# Nanobody design against a bacterial DUF427 domain-containing protein

Target sequence: MKAIWNNKVIAQSNNTVLVQGNEYFPPDSILKEYFSMTELHTTCPLKGVASYYNINVDGDENLEGAWFYPNPKPGYENISNYVAFWNGIKIEHD

Starting nanobody, numbered sequentially like the target: QVQLVESGGGLVQAEGSLRLSCLVSGDTSNALQEGWYRQAPGKQREFVARIDRYGTLKYADSVRGRFTISKDNSKKTLYLQMGSLQPEDTAVYYCRLDGPDGYWGQGTQVTVSS

Predicted starting complex, target first:
């Protein structure tokens, strides 16, 4: 499984978890040089409070293009700190 | 519970105009982006236009200059003004709220005759 922004692989893992239609990547599988923290938080009634990364690949920014749950609600512990993508970030299946 | 209801579709002649509306109800605190997609018969659903949480607009190249997306937060309504319509614009048009939790409307048919 690969996540791609601006023709660059920004995360890659064979150990992603599919939850509610989103592939969640292990936190050690992201290429951290492309990611920066944001102050955006949103609340999902089922999963808890999401935190967001900005993604920057060679100056091409995708604002809030990734989310993760640092403290997910019960039932979702298996995606704690796992990173999911939206906003035009491509997910390629191997 | 979030609901999206599109309206304003119909039959129009080529070079005509239509305005689509999407009425949004429910808790949308997880929505980071609002937009329009369309699906022509036998084709995959494709992006048309969006507004992000910063107010930045984006359009598909095929509709740029002809379509305008806008919203009225007091009416909880997303709009798509479609001008210079062509038969290739014939499709079911869907509104979407996007983010970690995504929502689709049921769609409204737009048919452009020559």
């Amino acid at each position: 499984m690969k996540a791609i922004w601006n023709n660059k692989v920004i995360a890659q893992s064979n150990n992603t978890v599919l939850v509610q239609g989103n592939e969640y990547f292990p936190p050690d599988s992201i290429l951290k040089e492309y990611f920066s923290m944001t102050e955006l938080h949103t609340t999902c009634p089922l999963k808890g409070v999401a935190s967001y990364y900005n993604i920057n690949v060679d100056g091409d920014e995708n604002l809030e293009g990734a989310w993760f749950y640092p403290n997910p609600k019960p039932g979702y512990e298996n995606i704690s700190n796992y990173v999911a993508f939206w906003n035009g970030i491509k997910i390629e299946h191997d | 519970q979030v609901q999206l209801v599109e309206s304003g579709g119909g039959l129009v002649q080529a070079e005509g105009s239509l305005r689509l509306s999407c009425l949004v109800s429910g808790d949308t605190s997880n929505a980071l982006q609002e937009g329009w997609y369309r699906q022509a018969p036998g084709k995959q659903r494709e992006f048309v236009a969006r507004i992000d949480r910063y107010g930045t607009l984006k359009y598909a190249d095929s509709v740029r200059g002809r379509f305008t997306i806008s919203k009225d937060n007091s009416k909880k309504t997303l709009y798509l003004q479609m001008g210079s319509l062509q038969p290739e614009d014939t499709a079911v048009y869907y509104c979407r709220l996007d983010g970690p939790d995504g929502y689709w409307g049921q769609g409204t048919q737009v048919t452009v005759s020559s």

All structures and binding effects described here are computed predictions, not experimental findings.

## Round 1: Q33R/P100Q

Carrying Q33R/P100Q, the binder was predicted to bind far more weakly than its parent, the starting design. Q33 in CDR1 had rested against target W86, and P100 in CDR3 against target Y52 and W67. The variant could not be placed reliably, leaving it unclear which of these aromatic contacts had suffered.

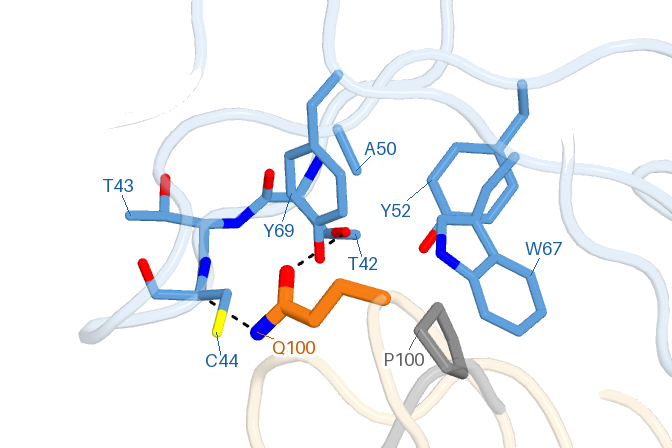
P100Q near target Y52, W67 and Y69, with the old side chain gray, the new one orange and target residues blue. These views use one predicted model apiece and draw its polar contacts as dashes; the description keeps to bonds found in a majority of the models.

## Round 2: R53W/P100Y

Engineered into the parent, R53W/P100Y greatly loosened predicted binding. R53 in CDR2 had touched target L40 and formed a salt bridge with target E64. Tryptophan gave up that charge while tyrosine replaced the compact proline. Either large ring may have been hard to accommodate, but no dependable complex emerged.

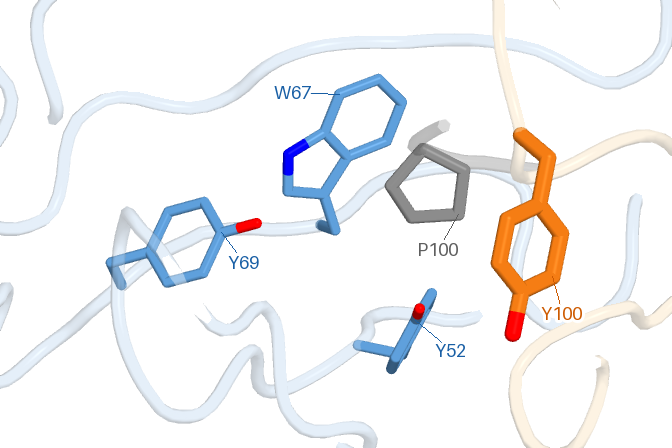
P100Y laid onto the parent's pose, with target Y52, W67 and Y69.

## Round 3: S29L/Y54M

With S29L/Y54M, the target was expected to find the binder a much looser partner. S29 in CDR1 had grazed target T42 and T43, while Y54 in CDR2 lay against target L63 and E64 and hydrogen-bonded to the latter. Both replacements removed a hydroxyl, possibly at the cost of polar contacts, though the binding mode was unresolved.

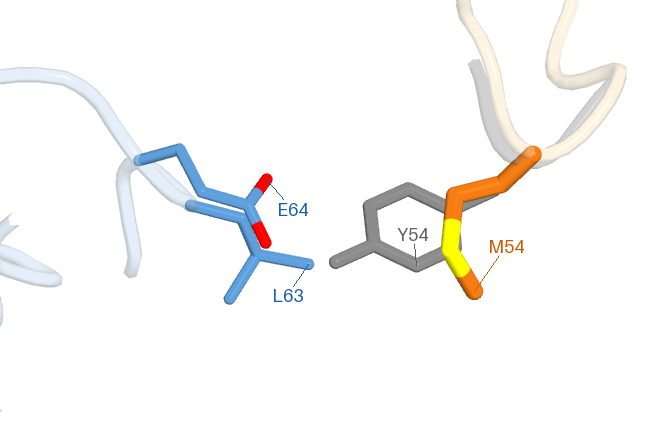
Y54M laid onto the parent's pose, with target L63 and E64.

## Round 4: D98E/P100Q

The binder with D98E/P100Q was predicted to outbind the parent, and it became the new parent. In CDR3, E98 leaned on target W86 as the aspartate had. Q100 kept proline's contact with target W67, added one with Y69, and hydrogen-bonded to target Y52, W67 and Y69. It also made a backbone hydrogen bond to target N22.

A glutamine amide suits the polar groups of tyrosine and tryptophan, and this network plausibly outweighed the loss of binder D101's salt bridge to target K47, although neither replacement was tested alone. The result also pointed to Q33R as the likelier problem in round 1.

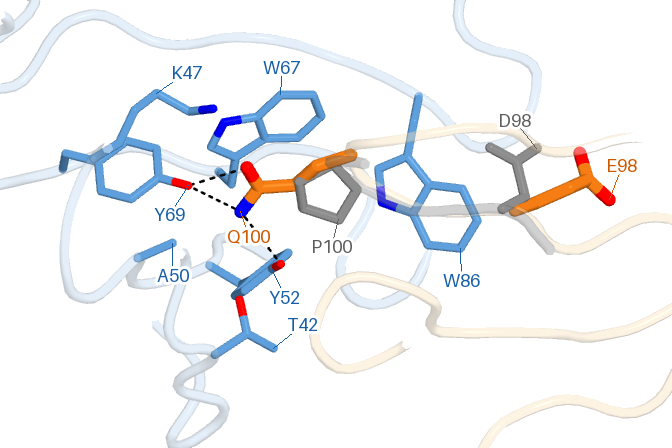
D98E/P100Q with target K47, Y52, W67, Y69 and W86.

## Round 5: S29G/G99E

Carrying S29G/G99E, the binder was greatly impaired in predicted binding. In the parent, S29 hydrogen-bonded to the backbone of target T43, and G99 in CDR3 only brushed target W67 and W86. The pair removed the serine hydroxyl and put a charged side chain where there had been none. Either could explain why no credible pose was found.

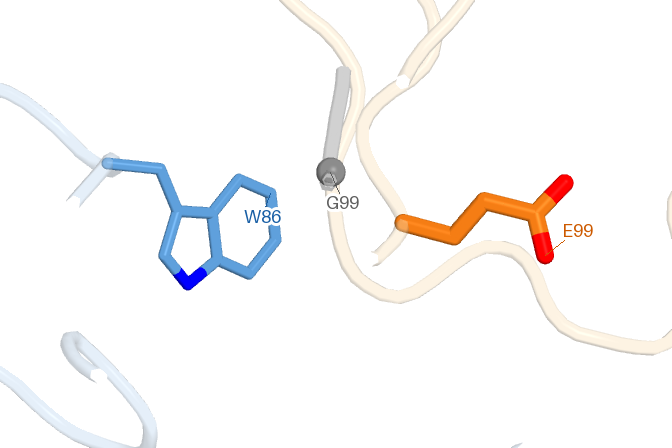
G99E beside target W86.

## Round 6: S29T/E98R

Introduced into the parent, S29T/E98R left predicted binding about the same and was not retained. Threonine, which also has a hydroxyl, kept the hydrogen bond to the target T43 backbone. R98 lay against target W86 just as E98 had, suggesting that contact with the ring mattered more than the sign of the charge.

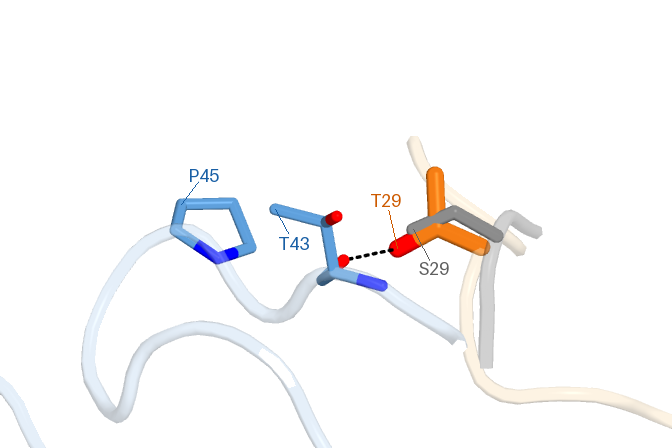
S29T with target T43 and P45.

## Round 7: N30V/Y54R

Given N30V/Y54R, the binder was expected to be a tighter partner for the target, and both replacements were carried forward. N30 in CDR1 had only skimmed target T42, T43 and C44, whereas valine settled against C44, a good match for a small nonpolar side chain. R54 turned tyrosine's hydrogen bond with target E64 into a salt bridge and touched target L63. Binder R53 also came to rest against E64. The gain could have come from either loop or both.

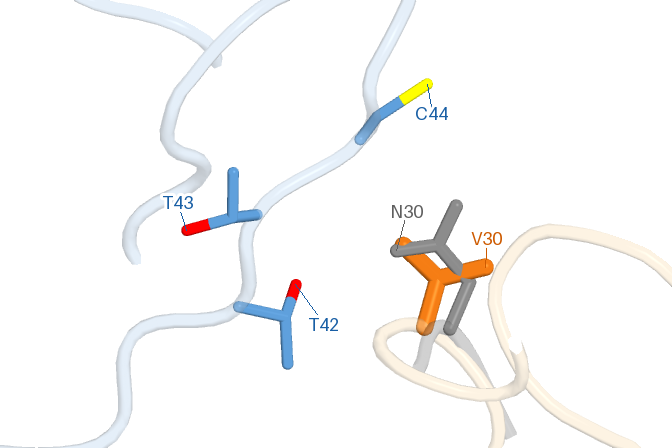
N30V with target T42, T43 and C44.

## Round 8: S29R/V30Q

The binder with S29R/V30Q roughly matched the parent in predicted binding, so the parent stayed. R29 lost the hydrogen bond to target T43 and made only glancing contact with target T42, T43 and P45. Q30 still sat against target C44. At least in this combination, neither that hydrogen bond nor a nonpolar residue at position 30 appeared essential.

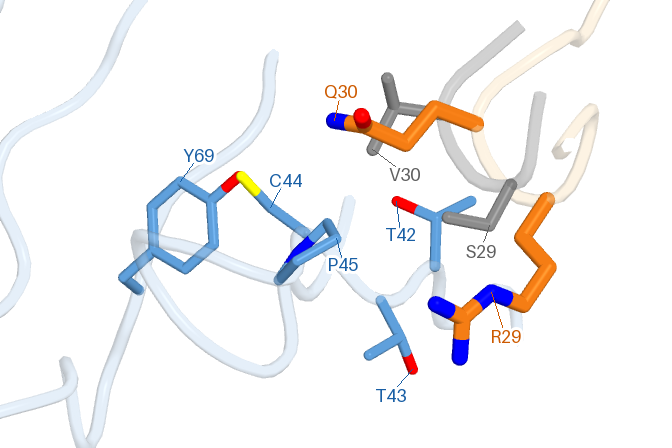
S29R/V30Q with target T42, T43, C44 and P45.

## Round 9: A31I/R53F

Carrying A31I/R53F, the binder was greatly improved in predicted binding and took over as parent. Position 31 in CDR1 made no lasting target contact as either alanine or isoleucine. F53 kept arginine's contacts with target L40 and E64 but gave up the salt bridge. Binder R54 still paired with E64, though it no longer touched target L63.

A phenyl ring may suit the leucine better, with one arginine enough for the glutamate. Isoleucine may also have helped shape CDR1. The contacts alone did not account for so large a gain.

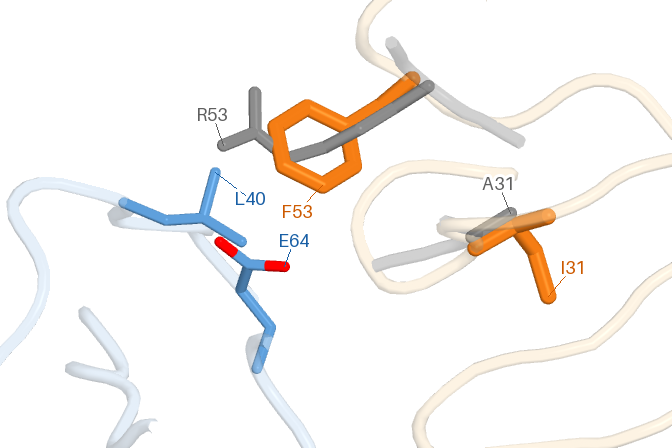
A31I/R53F with target L40 and E64.

## Round 10: R54Y/G99W

Built into the parent, R54Y/G99W sharply weakened predicted binding, and no trustworthy pose remained. Tyrosine removed the remaining salt bridge to target E64, while tryptophan added great bulk at a glycine that had just grazed target W86. Earlier parents had accommodated Y54, which cast suspicion on G99W, but they had also had R53 to pair with E64.

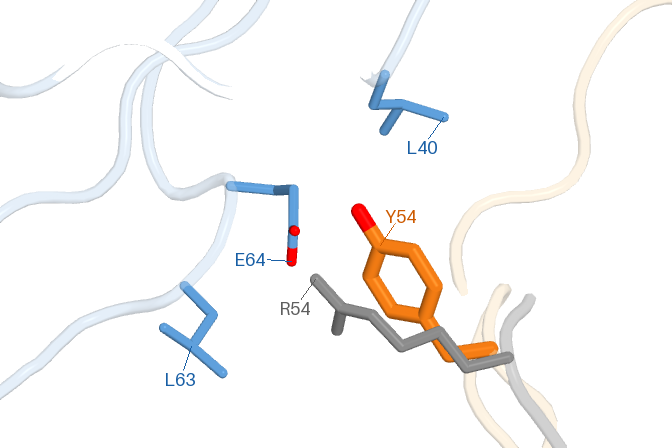
R54Y laid onto the parent's pose, with target L40, L63 and E64.

## Round 11: S29N/G99A

Once S29N/G99A was introduced, the target was predicted to find the binder a far looser partner. The variant had no well-defined placement. Asparagine replaced the hydroxyl that had bonded to target T43, and alanine added only a methyl group near target W86. Position 99 may need glycine's backbone freedom, but S29N could also have been responsible.

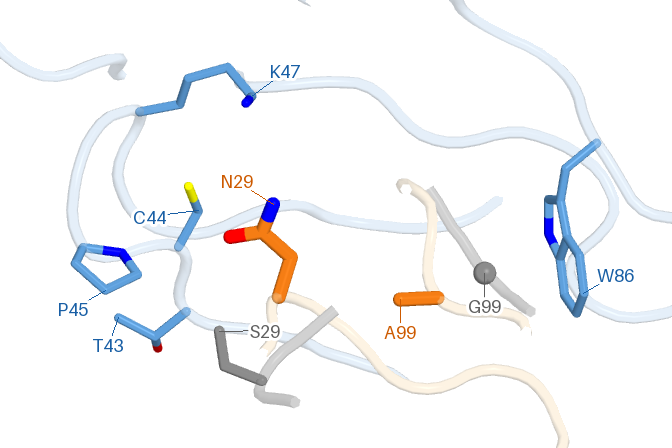
S29N/G99A laid onto the parent's pose, with target T43, C44, P45 and W86.

## Round 12: S29N/R54M

The binder with S29N/R54M fell far short of the parent in predicted binding. N29 lost the bond to target T43 and only brushed target Q20, C44 and K47. Uncharged M54 lost the salt bridge to target E64 and found no stable contact in its place.

Binder V30 gained a contact with target T42, but binder D27 left target P45, binder L32 left target L40, and binder Q100 lost its hydrogen bond to target W67. Losses across all three loops suggested that the whole binder had shifted.

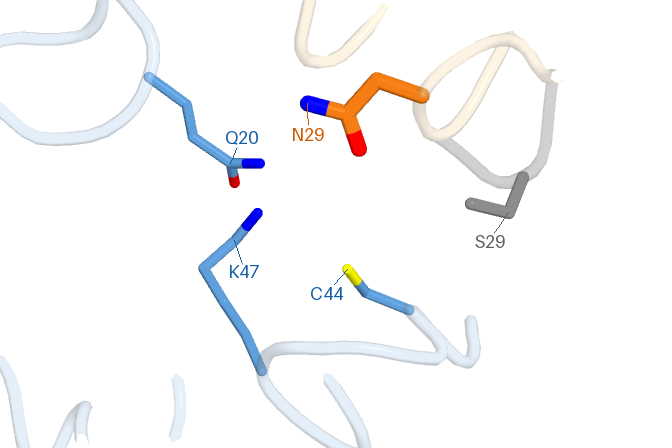
S29N with target Q20, C44 and K47, the parent laid onto the new pose.

## Round 13: V30L/G99F

Carrying V30L/G99F, the binder was severely impaired in predicted binding and could not be positioned with confidence. Leucine enlarged the side chain facing target C44, and phenylalanine put a ring near target W86. Since the similarly sized glutamine had been tolerated at position 30, losing the glycine seemed the likelier cause.

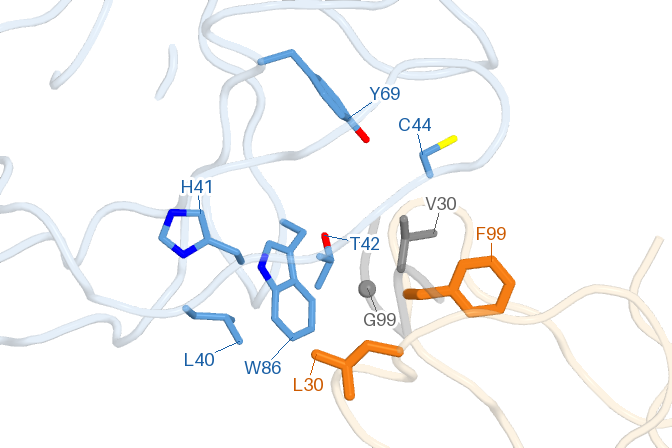
V30L/G99F laid onto the parent's pose, with target T42, C44 and W86.

## Round 14: E98D/G99I

Engineered into the parent, E98D/G99I greatly reduced predicted binding, leaving no reliable complex. Aspartate had already contacted target W86 from position 98 in the starting design. Suspicion therefore fell mainly on isoleucine, whose branched side chain restricts the backbone far more than glycine does.

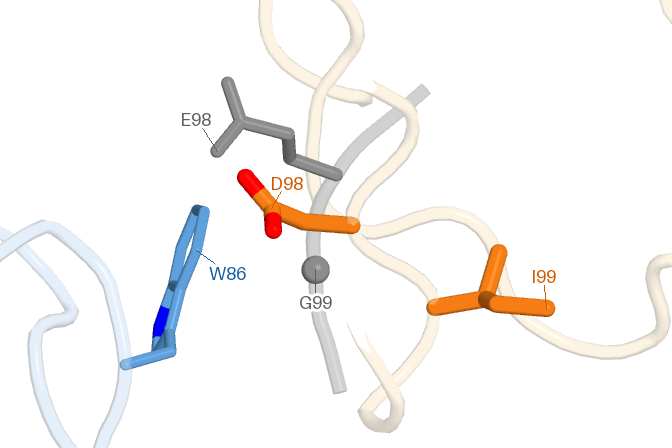
E98D/G99I beside target W86.

## Round 15: S29A/V30Y

With S29A/V30Y, the binder was expected to be a much weaker partner for the target. A29 had no hydroxyl to offer target T43 and only skimmed it and T42. Y30 exchanged valine's close fit against target C44 for faint contacts with target T42, T43, C44, P45 and Y52. Round 8 had tolerated losing the T43 bond, so a poorly seated tyrosine ring may have been the larger problem.

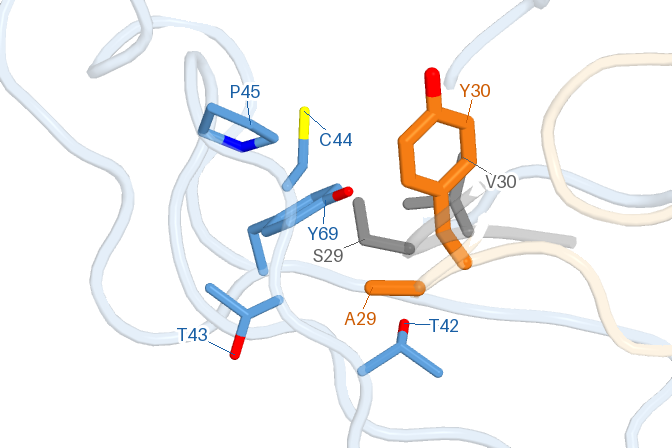
S29A/V30Y with target T42, T43, C44 and P45.

## Round 16: V30I/G99A

The binder with V30I/G99A was predicted to underperform the parent by a wide margin, and its pose was uncertain. Isoleucine added just one carbon to the valine that had lain against target C44. G99A, shared with round 11, again seemed the more probable cause, although it was never tested alone.

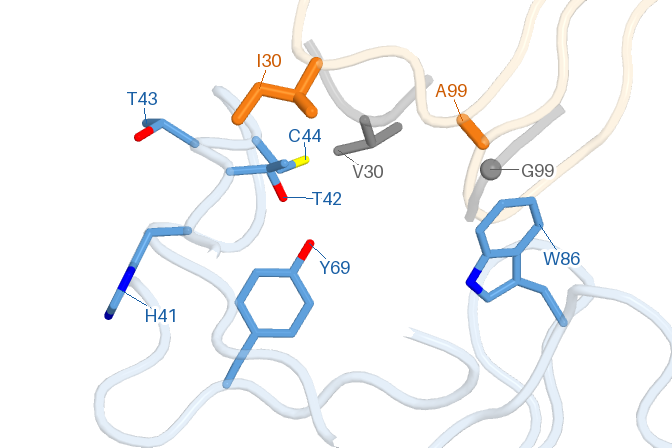
V30I/G99A laid onto the parent's pose, with target T42, C44 and W86.

## The best design and what the target favored

The best design came from round 9 and carried N30V/A31I/R53F/Y54R/D98E/P100Q. It had a confidently modelled interface and was predicted to bind far better than the starting nanobody.

Final sequence: QVQLVESGGGLVQAEGSLRLSCLVSGDTSVILQEGWYRQAPGKQREFVARIDFRGTLKYADSVRGRFTISKDNSKKTLYLQMGSLQPEDTAVYYCRLEGQDGYWGQGTQVTVSS

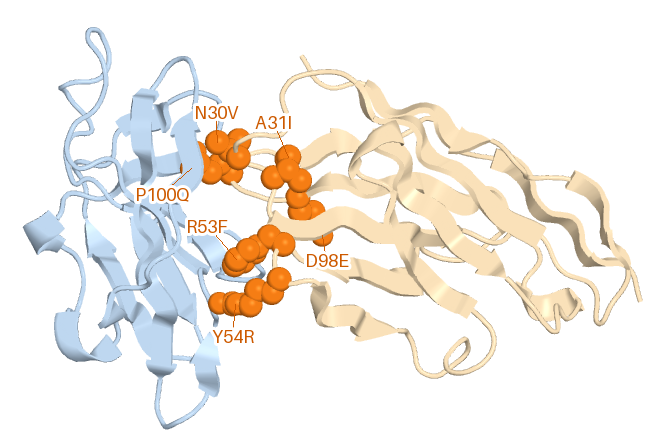
The final complex, with the target pale blue, the binder pale orange and side chains that differ from the start as orange spheres.

The predictions favored a binder that met the target's aromatic residues with both hydrogen bonds and nonpolar contact. Glutamine at binder position 100 bonded to target Y52, W67 and Y69. Binder L32, Q33 and E98 covered target W86, with either charge tolerated at 98, and L32 also reached target L40 and Y52.

In CDR2, the preferred arrangement was phenylalanine at 53 against target L40 and arginine at 54 paired with target E64. In CDR1, binder D27 rested on target P45, serine or threonine at 29 bonded to the target T43 backbone, and valine at 30 fitted target C44. Arginine at 29 with glutamine at 30 did about as well. I31 accompanied the largest gain without a steady contact of its own.

The predictions argued most consistently against replacing binder G99, since every variant that did so lost a reliable pose, whatever the accompanying replacement. More tentatively, they disfavored arginine at 33, tryptophan at 53 together with tyrosine at 100, methionine at 54, asparagine at 29 and tyrosine at 30, all of which were seen only in paired replacements.